Side-chain changes in a minibinder against a Nanoarchaeota Nmd3 N-terminal domain-containing protein

The starting design is a 67-residue helical minibinder that rests its first and third helices against an Nmd3 N-terminal domain-containing protein from Nanoarchaeota.

Target sequence: MKRTCPSCGREVNKLYNGLCYKCYKKTKSPIEEIKKVYICRYCSRIRYKNKWVDSVNGKYIAKYIICNNCKGYIKKYNLILQFRNIDITIKDLLSNLIKNNKDIVKKIDYKDDNNFDIYLYVKKGALNKYIRLLKAYGKIKITRKLYGYNKNNGRKVYITTILTYNL

Starting binder sequence: MSEERRQEILRLAEEIIEDLKEDIRREAEENGLSEEEVFSSSGFAFAIGLNKMIAEAIIKKEERKEQ

Co-folded model of the target and the binder:
């Protein structure tokens, strides 16, 4: 799909902060103040100068936080990766992965050396990435269970289980 | 494990990484973020690590079965 740059009128396939790449590059100053922003690690909303905004132009340093909408789920999980009949030693590989990702891995249930569950809280858009990843290597089964409703907007909240087996 | 099969698994792992990079690029564009900032999100870094873990596990499993 072609989009029109509102600055120069050029038709392009992608926009960068609402502009074509050439115009986007012009919005960057050679000398500019570095902006401080907060980004929700779960929904990716940006907070700048205490307001939630769609985007921030120029250079910035981001600090990742959990927005109020997502705080209700920080002690909970929304994704279970079930691994069954897995022929690997899991401790060393998984320990390093968990050490670098403690904020999204809520727990691991080791049933035995070849069977375990990983409980995660992932952002809204990340679920399909895990499905595509796991589907590429083997057979999966996906189940969804209604867990409840978001208190702020009434939307249904699901826990998704992705069973991956015989790896 | 044949070298052909091993290379097949490694190519698959590379294809998944490129798919994740494209997702990172798209999310950065949609949210007005740099690609580096999207990557440092724990959801993407964990997915990349998980991909590498699964590819390594498959190779180790198949190499052991042929001994």
């Amino acid at each position: 799909m072609k989009r029109t740059c509102p600055s120069c009128g050029r038709e392009v396939n992608k926009l960068y902060n609402g502009l074509c790449y050439k115009c986007y590059k012009k919005t960057k100053s050679p000398i500019e103040e570095i902006k401080k922003v907060y980004i929700c690690r779960y929904c990716s909303r940006i907070r700048y100068k205490n307001k939630w905004v769609d985007s921030v132009n120029g250079k910035y340093i981001a600090k990742y936080i959990i927005c109020n909408n997502c705080k209700g789920y920080i002690k909970k999980y929304n994704l279970i990766l079930q691994f069954r009949n897995i022929d690997i030693t899991i401790k060393d590989l998984l320990s390093n992965l968990i050490k670098n990702n403690k904020d999204i891995v809520k727990k691991i249930d080791y049933k035995d050396d070849n069977n375990f569950d990983i409980y995660l809280y992932v952002k809204k858009g990340a679920l399909n990435k895990y499905i595509r990843l796991l589907k590429a290597y083997g057979k999966i089964k996906i189940t969804r269970k209604l867990y409840g409703y978001n208190k702020n907007n009434g939307r249904k909240v699901y826990i998704t289980t992705i069973l991956t087996y015989n790896l | 494990m044949s070298e052909e099969r091993r290379q097949e698994i490694l190519r698959l792992a590379e294809e998944i990484i490129e798919d994740l990079k494209e997702d990172i690029r798209r999310e950065a564009e949609e949210n007005g973020l740099s690609e580096e900032e999207v990557f440092s999100s724990s959801g993407f870094a964990f997915a990349i690590g998980l991909n590498k873990m699964i590819a390594e596990a498959i190779i180790k499993k198949e190499e052991r079965k042929e001994q």

Helix 3 supplies most of the interface. Binder F46 sits in a largely hydrophobic pocket lined by target L97, V105, I118, L120 and Y130, while binder L50, M53, I54 and I58 cover a neighbouring surface that includes target L93, L133, Y137 and L167. Helix 1 adds nonpolar packing and sets acidic side chains against target R132 and K123. All structures and binding outcomes here come from computation, not experiment. Each design modifies the current lead, which is initially this starting sequence.

1. The interface with the target after F46->Y is predicted to be about as stable as before. The tyrosine still meets target L97, I104 and L120 and reaches K107, but leaves N101, V105, I118 and Y130 as the binder shifts. The added hydroxyl may be accommodated by this repositioning. The change is not kept.

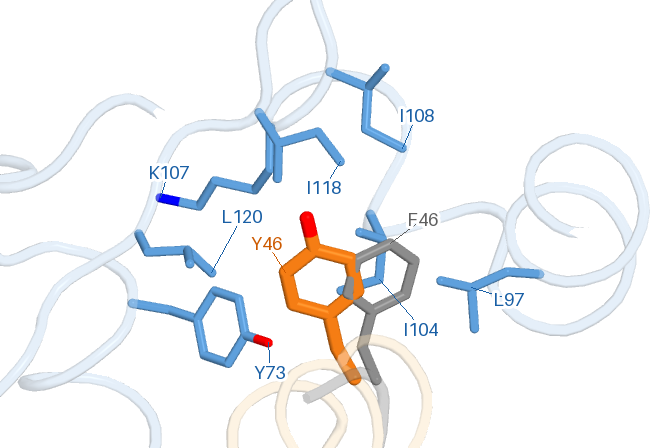
F46->Y near target L97, I104, K107 and L120, with the old binder laid onto the new pose, the old side chain gray, the new one orange and target residues blue. Throughout, dashed lines are the polar contacts of just the one model drawn; the description keeps to bonds found in a majority of the models.

2. If the binder takes on L12->V, F44->W and I54->P, its engagement with the target is expected to be severely impaired. The original residues touch target K129, A136, Y137 and L167, but the altered binder cannot be placed reliably. Proline could disrupt helix 3, although its effect is not isolated. The current lead stands.

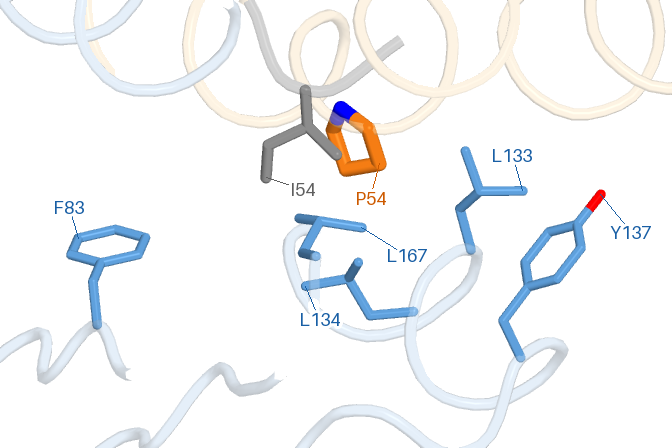
I54->P with target F83, L133, L134, Y137 and L167.

3. Once K61->A is introduced, the binder is predicted to bind neither more tightly nor more weakly. Lysine lies against target D87 and L167 and hydrogen-bonds to the N166 backbone, whereas alanine only grazes D87 and I88. The lysine's contacts therefore seem dispensable here. The change is not adopted.

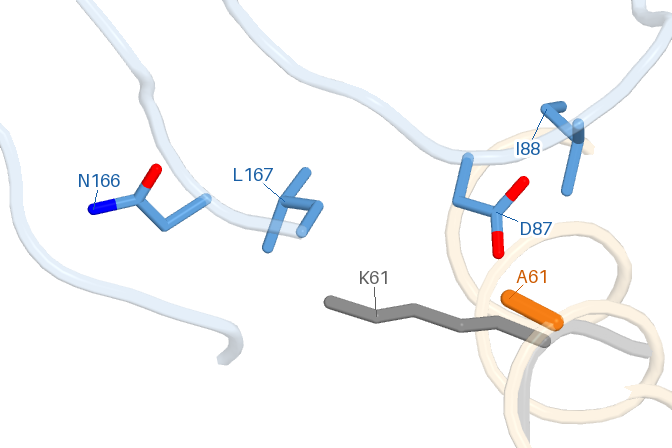
K61->A with target D87, I88, N166 and L167.

4. The modelled interface after V38->M is less stable. This helix 2 valine has no consistent target partner, and methionine merely brushes target K123. The contacts do not explain the decline, and valine stays.

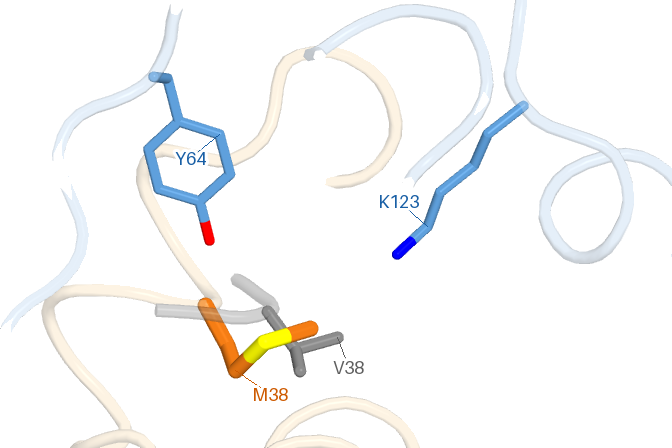
V38->M with target Y64 and K123.

5. If the binder takes on S42->L, F44->M and A47->V, its predicted engagement is greatly impaired. Binder L42 gains target K123 and binder V47 stays on target Y130, but position 44 exchanges target K129 for a faint touch on A126. The binder moves, and its D23 also stops resting on target K129. Losing the ring or crowding position 47 could contribute. None is kept.

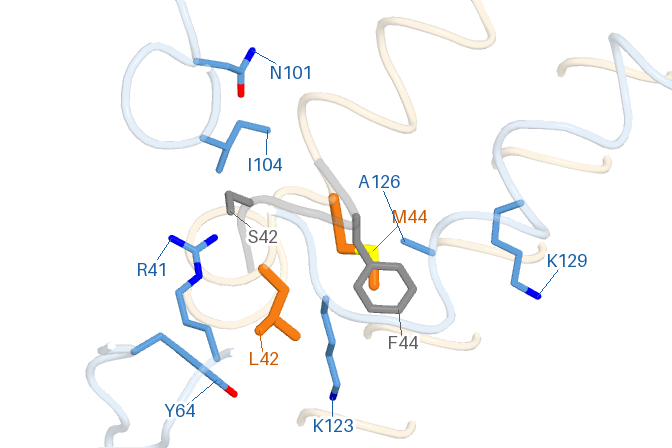
S42->L and F44->M near target K123, A126 and K129.

6. Once F46->T is introduced, the design becomes a much weaker binder in the prediction. Threonine reaches only target I104 and K107, and the shifted binder loses contacts with target K129, R132 and L133. A small polar residue probably cannot fill a pocket that accepts either phenylalanine or tyrosine. F46 is retained.

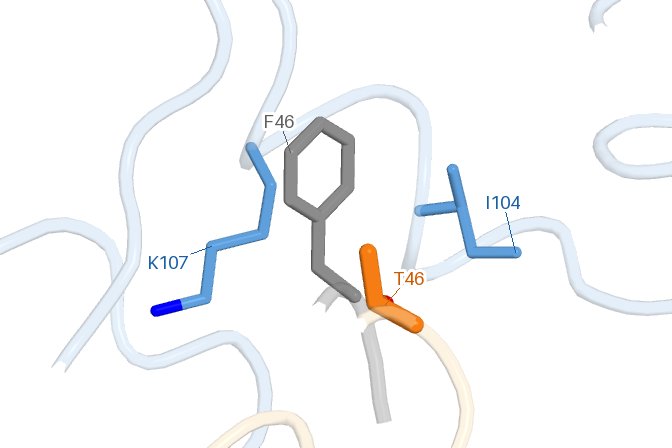
F46->T with target I104 and K107, the old binder laid onto the new pose.

7. The interface after G43->I, M53->V and I54->N is computed to be far less stable. Position 43 trades its backbone hydrogen bond to target Y130 for packing against I104 and V122, while binder V53 keeps target L93 and L94. Binder N54 leaves target Y137 and L167 for L134, and the binder repositions. A bulkier loop and an amide on a hydrophobic surface are both plausible costs. The set is dropped.

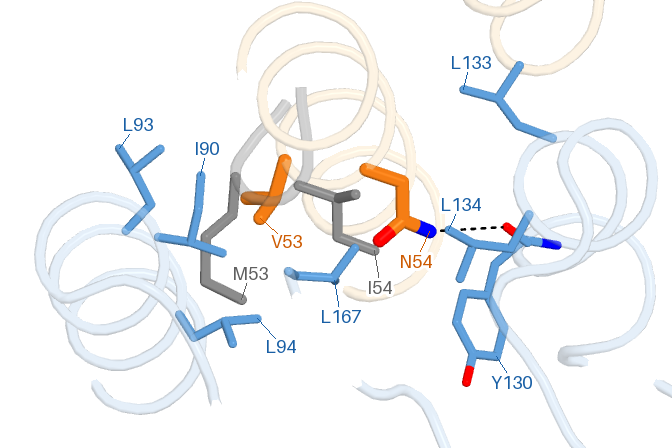
M53->V and I54->N near target L93, L94, L134 and L167.

8. If the binder takes on K61->L, its engagement is expected to be strongly impaired. Leucine keeps target D87 but loses L167 and the bond to N166. Alanine gives up the same contacts without penalty, so the cause may instead be a larger nonpolar group beside the target's aspartate. K61 remains.

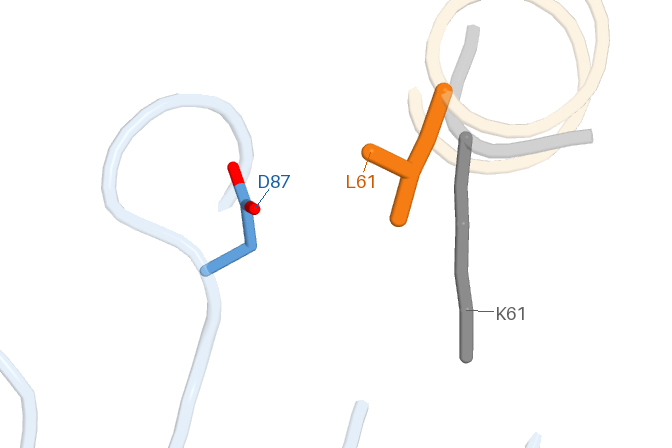
K61->L beside target D87, with the old binder superimposed on the new pose.

9. Once S42->W, F44->Y and R64->K are introduced, the binder is predicted to bind much more tightly. Unlike the unengaged serine, binder W42 lies against target K123, and their backbones form a hydrogen bond. Binder Y44 moves from target K129 to A126 and bonds to the G125 backbone. The salt bridges from binder R64 to target D87 and from binder E27 to target K123 disappear. The aromatic pair plausibly outweighs these losses, though no change is tested alone. This design becomes the current lead.

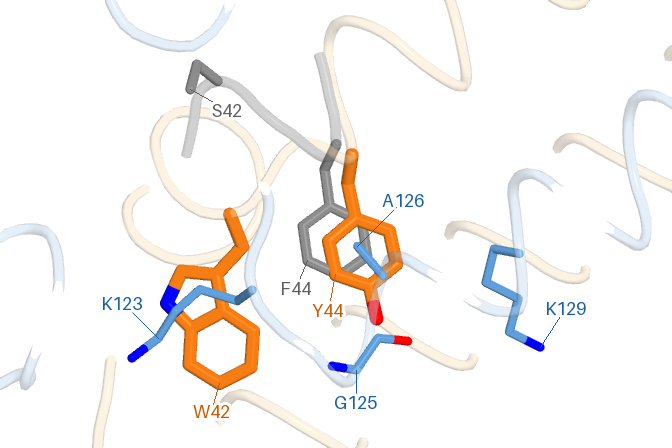
S42->W and F44->Y with target K123, G125, A126 and K129, the old binder laid onto the new pose.

10. The interface after L20->Y, Y44->E and I54->V is predicted to be far less stable. Positions 20 and 54 keep their partners, while binder E44 replaces contacts at target G125 and A126 with a salt bridge to K129. Binder W42 loses its backbone bond. New charge pairs apparently do not make up for the altered fit, and the current lead stands.

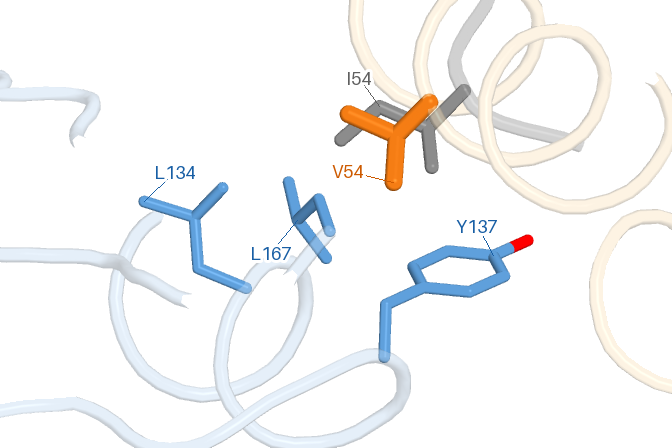
I54->V with target L134, Y137 and L167.

11. If the binder takes on L33->V, F46->Y and A57->S, its modelled engagement is sharply impaired. Binder V33 gains target A62 and Y64, and binder Y46 stays in the pocket, but position 57 loses its close fit against target T89 and I90. The binder's W42 backbone bond is also lost. Tyrosine alone is neutral in design 1, suggesting that the other changes or the new context matter. None is adopted.

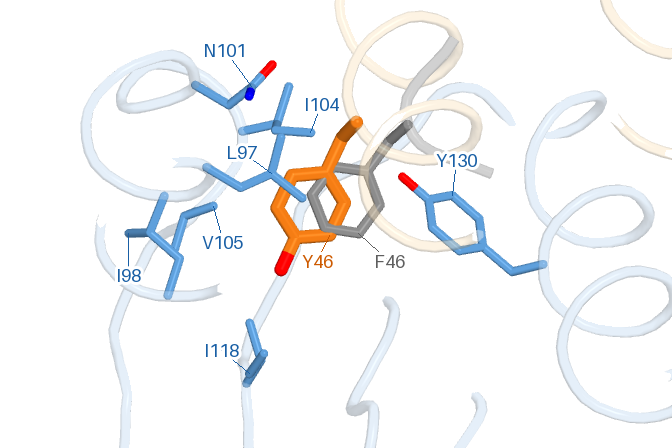
F46->Y among target L97, N101, I104, V105 and Y130.

12. Once W42->F, N51->S and I58->K are introduced, predicted binding becomes much weaker. Binder F42 touches target R41 and K123 without the backbone bond. Binder S51 still hydrogen-bonds to target Y137 but no longer packs against it or L133, and binder K58 scarcely reaches that ring. Reduced cover of target Y137 may add to the cost. The set is discarded.

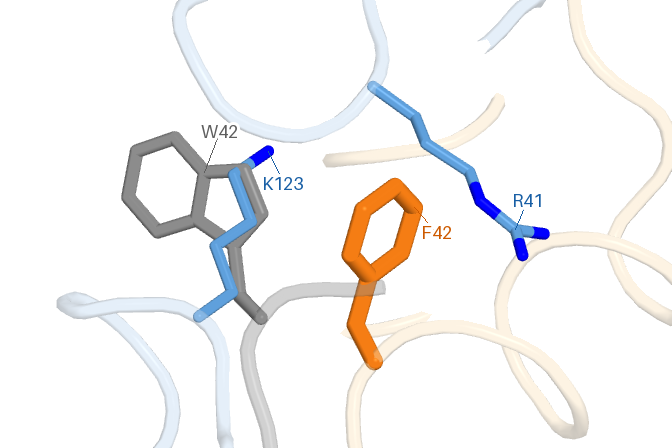
W42->F with target R41 and K123.

13. The computed interface after E37->D, A55->E and E56->K is much less stable. Binder D37 gains hydrogen bonds to target Y60 and Y64, but positions 55 and 56 nearly lose target Y137 and L93, respectively. Binder I54 also leaves target L167. Looser helix 3 packing may outweigh the peripheral gains. The current lead is unchanged.

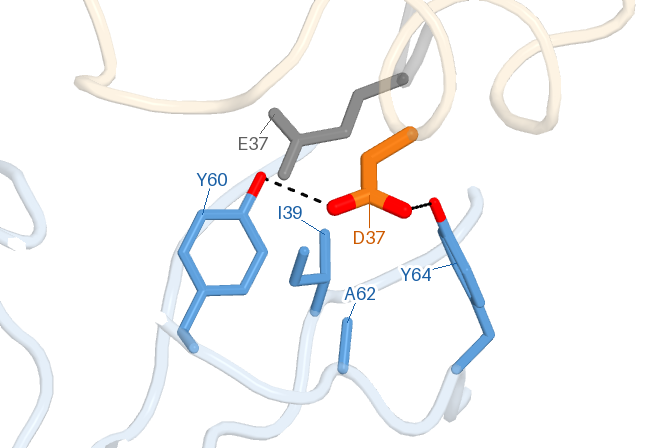
E37->D with target I39, Y60, A62 and Y64.

14. If the binder takes on A57->L, its engagement is expected to be roughly preserved. Leucine meets target D87 instead of T89 and I90, while binder M53 picks up target I90 and releases L97. The contacts seem to be redistributed without net gain, and alanine stays.

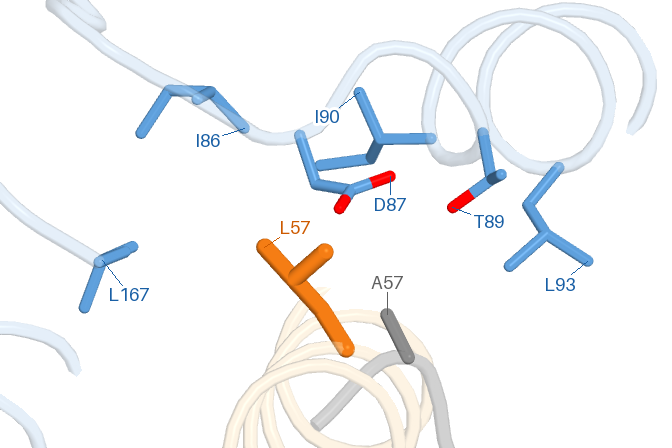
A57->L near target D87, T89, I90 and L93.

15. Once I58->G is introduced, the design becomes a far weaker binder in the model. Glycine gives up isoleucine's packing against target Y137, and the distant bond between binder W42 and target K123 also goes. Both lost hydrophobic cover and a more flexible helix are plausible causes. I58 is retained.

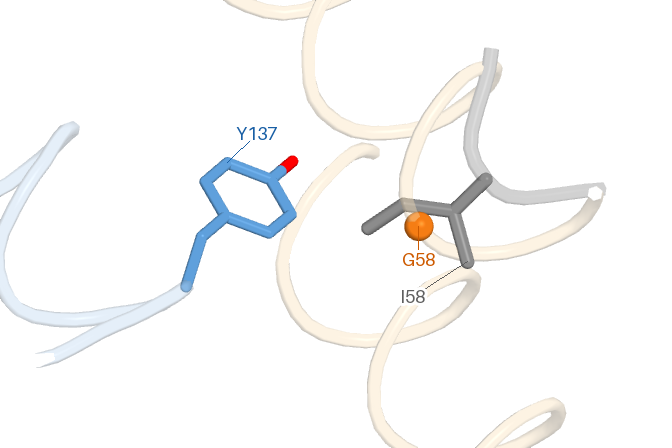
I58->G beside target Y137.

16. The interface after L20->V is predicted to be more stable. Valine still rests on target K129, which now also packs against binder D19 and Y44. That tyrosine settles onto target G125 as well, although binder M53 loses target L97. The shorter helix 1 side chain may let its neighbours close around the lysine. This design becomes the current lead.

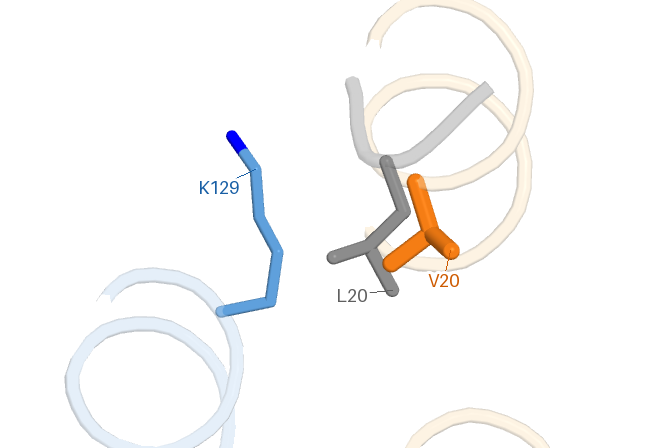
L20->V beside target K129.

17. If the binder takes on Y44->V, A47->L and K61->Q, its predicted engagement is greatly impaired. Position 44 loses target G125, A126 and K129. Binder L47 reaches target K129 and L133 but forfeits the backbone bond to Y130, and binder Q61 cannot form the salt bridge with target D87. The binder's W42 backbone bond goes too, suggesting a disturbed fit around the start of helix 3. None is kept.

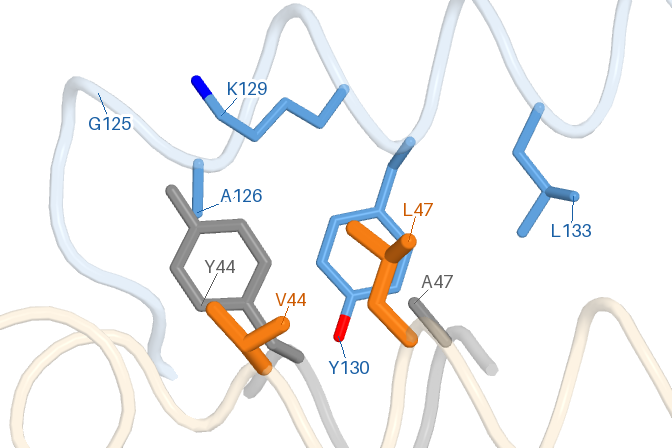
A47->L and Y44->V with target G125, A126, K129, Y130 and L133.

18. Once I16->V, A47->S and N51->D are introduced, the binder is expected to bind far more weakly. Binder V16 loses target Y137, and binder S47 loses the backbone bond to target Y130. Binder D51 keeps the hydrogen bond to target Y137 but brings a charge against L133, which may be costly to bury. The individual effects are unresolved, and the set is dropped.

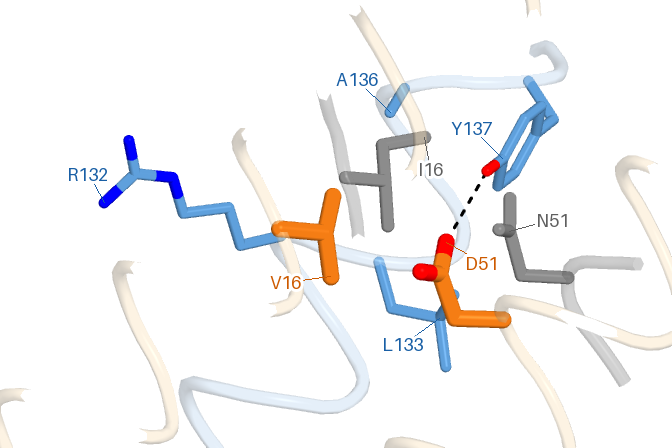
I16->V and N51->D with target R132, L133, A136 and Y137.

Design 16 is the best overall, carrying L20->V, S42->W, F44->Y and R64->K. Its interface is modelled with confidence, and its predicted binding is far better than that of the starting design.

Final binder sequence: MSEERRQEILRLAEEIIEDVKEDIRREAEENGLSEEEVFSSWGYAFAIGLNKMIAEAIIKKEEKKEQ

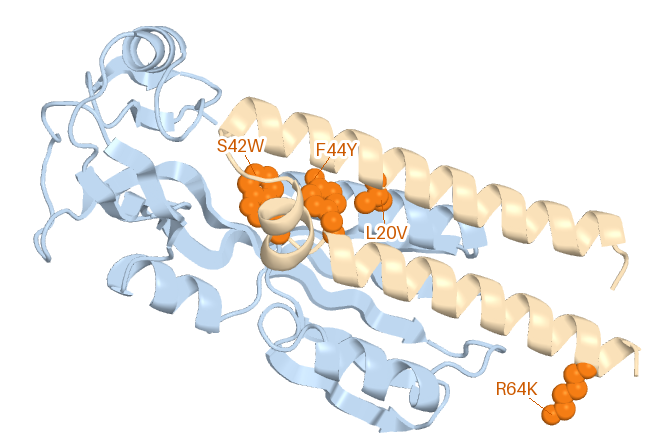
The final complex, with the target pale blue, the binder pale orange and the side chains that differ from the start as orange spheres.

The predictions favor a binder whose third helix covers the target's hydrophobic surface, with an aromatic ring at 46, nonpolar side chains at 50, 53, 54 and 58, and N51 bonding to target Y137. Single changes support the needs at binder positions 46 and 58 most directly. They also favor binder W42 and Y44 as a pair against target K123, G125 and A126, with a compact valine at 20 and acidic D19 and D23 around target K129. Small binder residues at 43 and 47 appear to preserve backbone bonds to target Y130.

The predictions disfavor a small polar residue at binder position 46, glycine at 58, methionine at 38 and leucine at 61, although alanine at 61 and leucine at 57 are tolerated. Combined changes suggest, less certainly, avoiding proline or new polar and charged groups on the packing face of helix 3, and avoiding the exchange of close packing for peripheral salt bridges.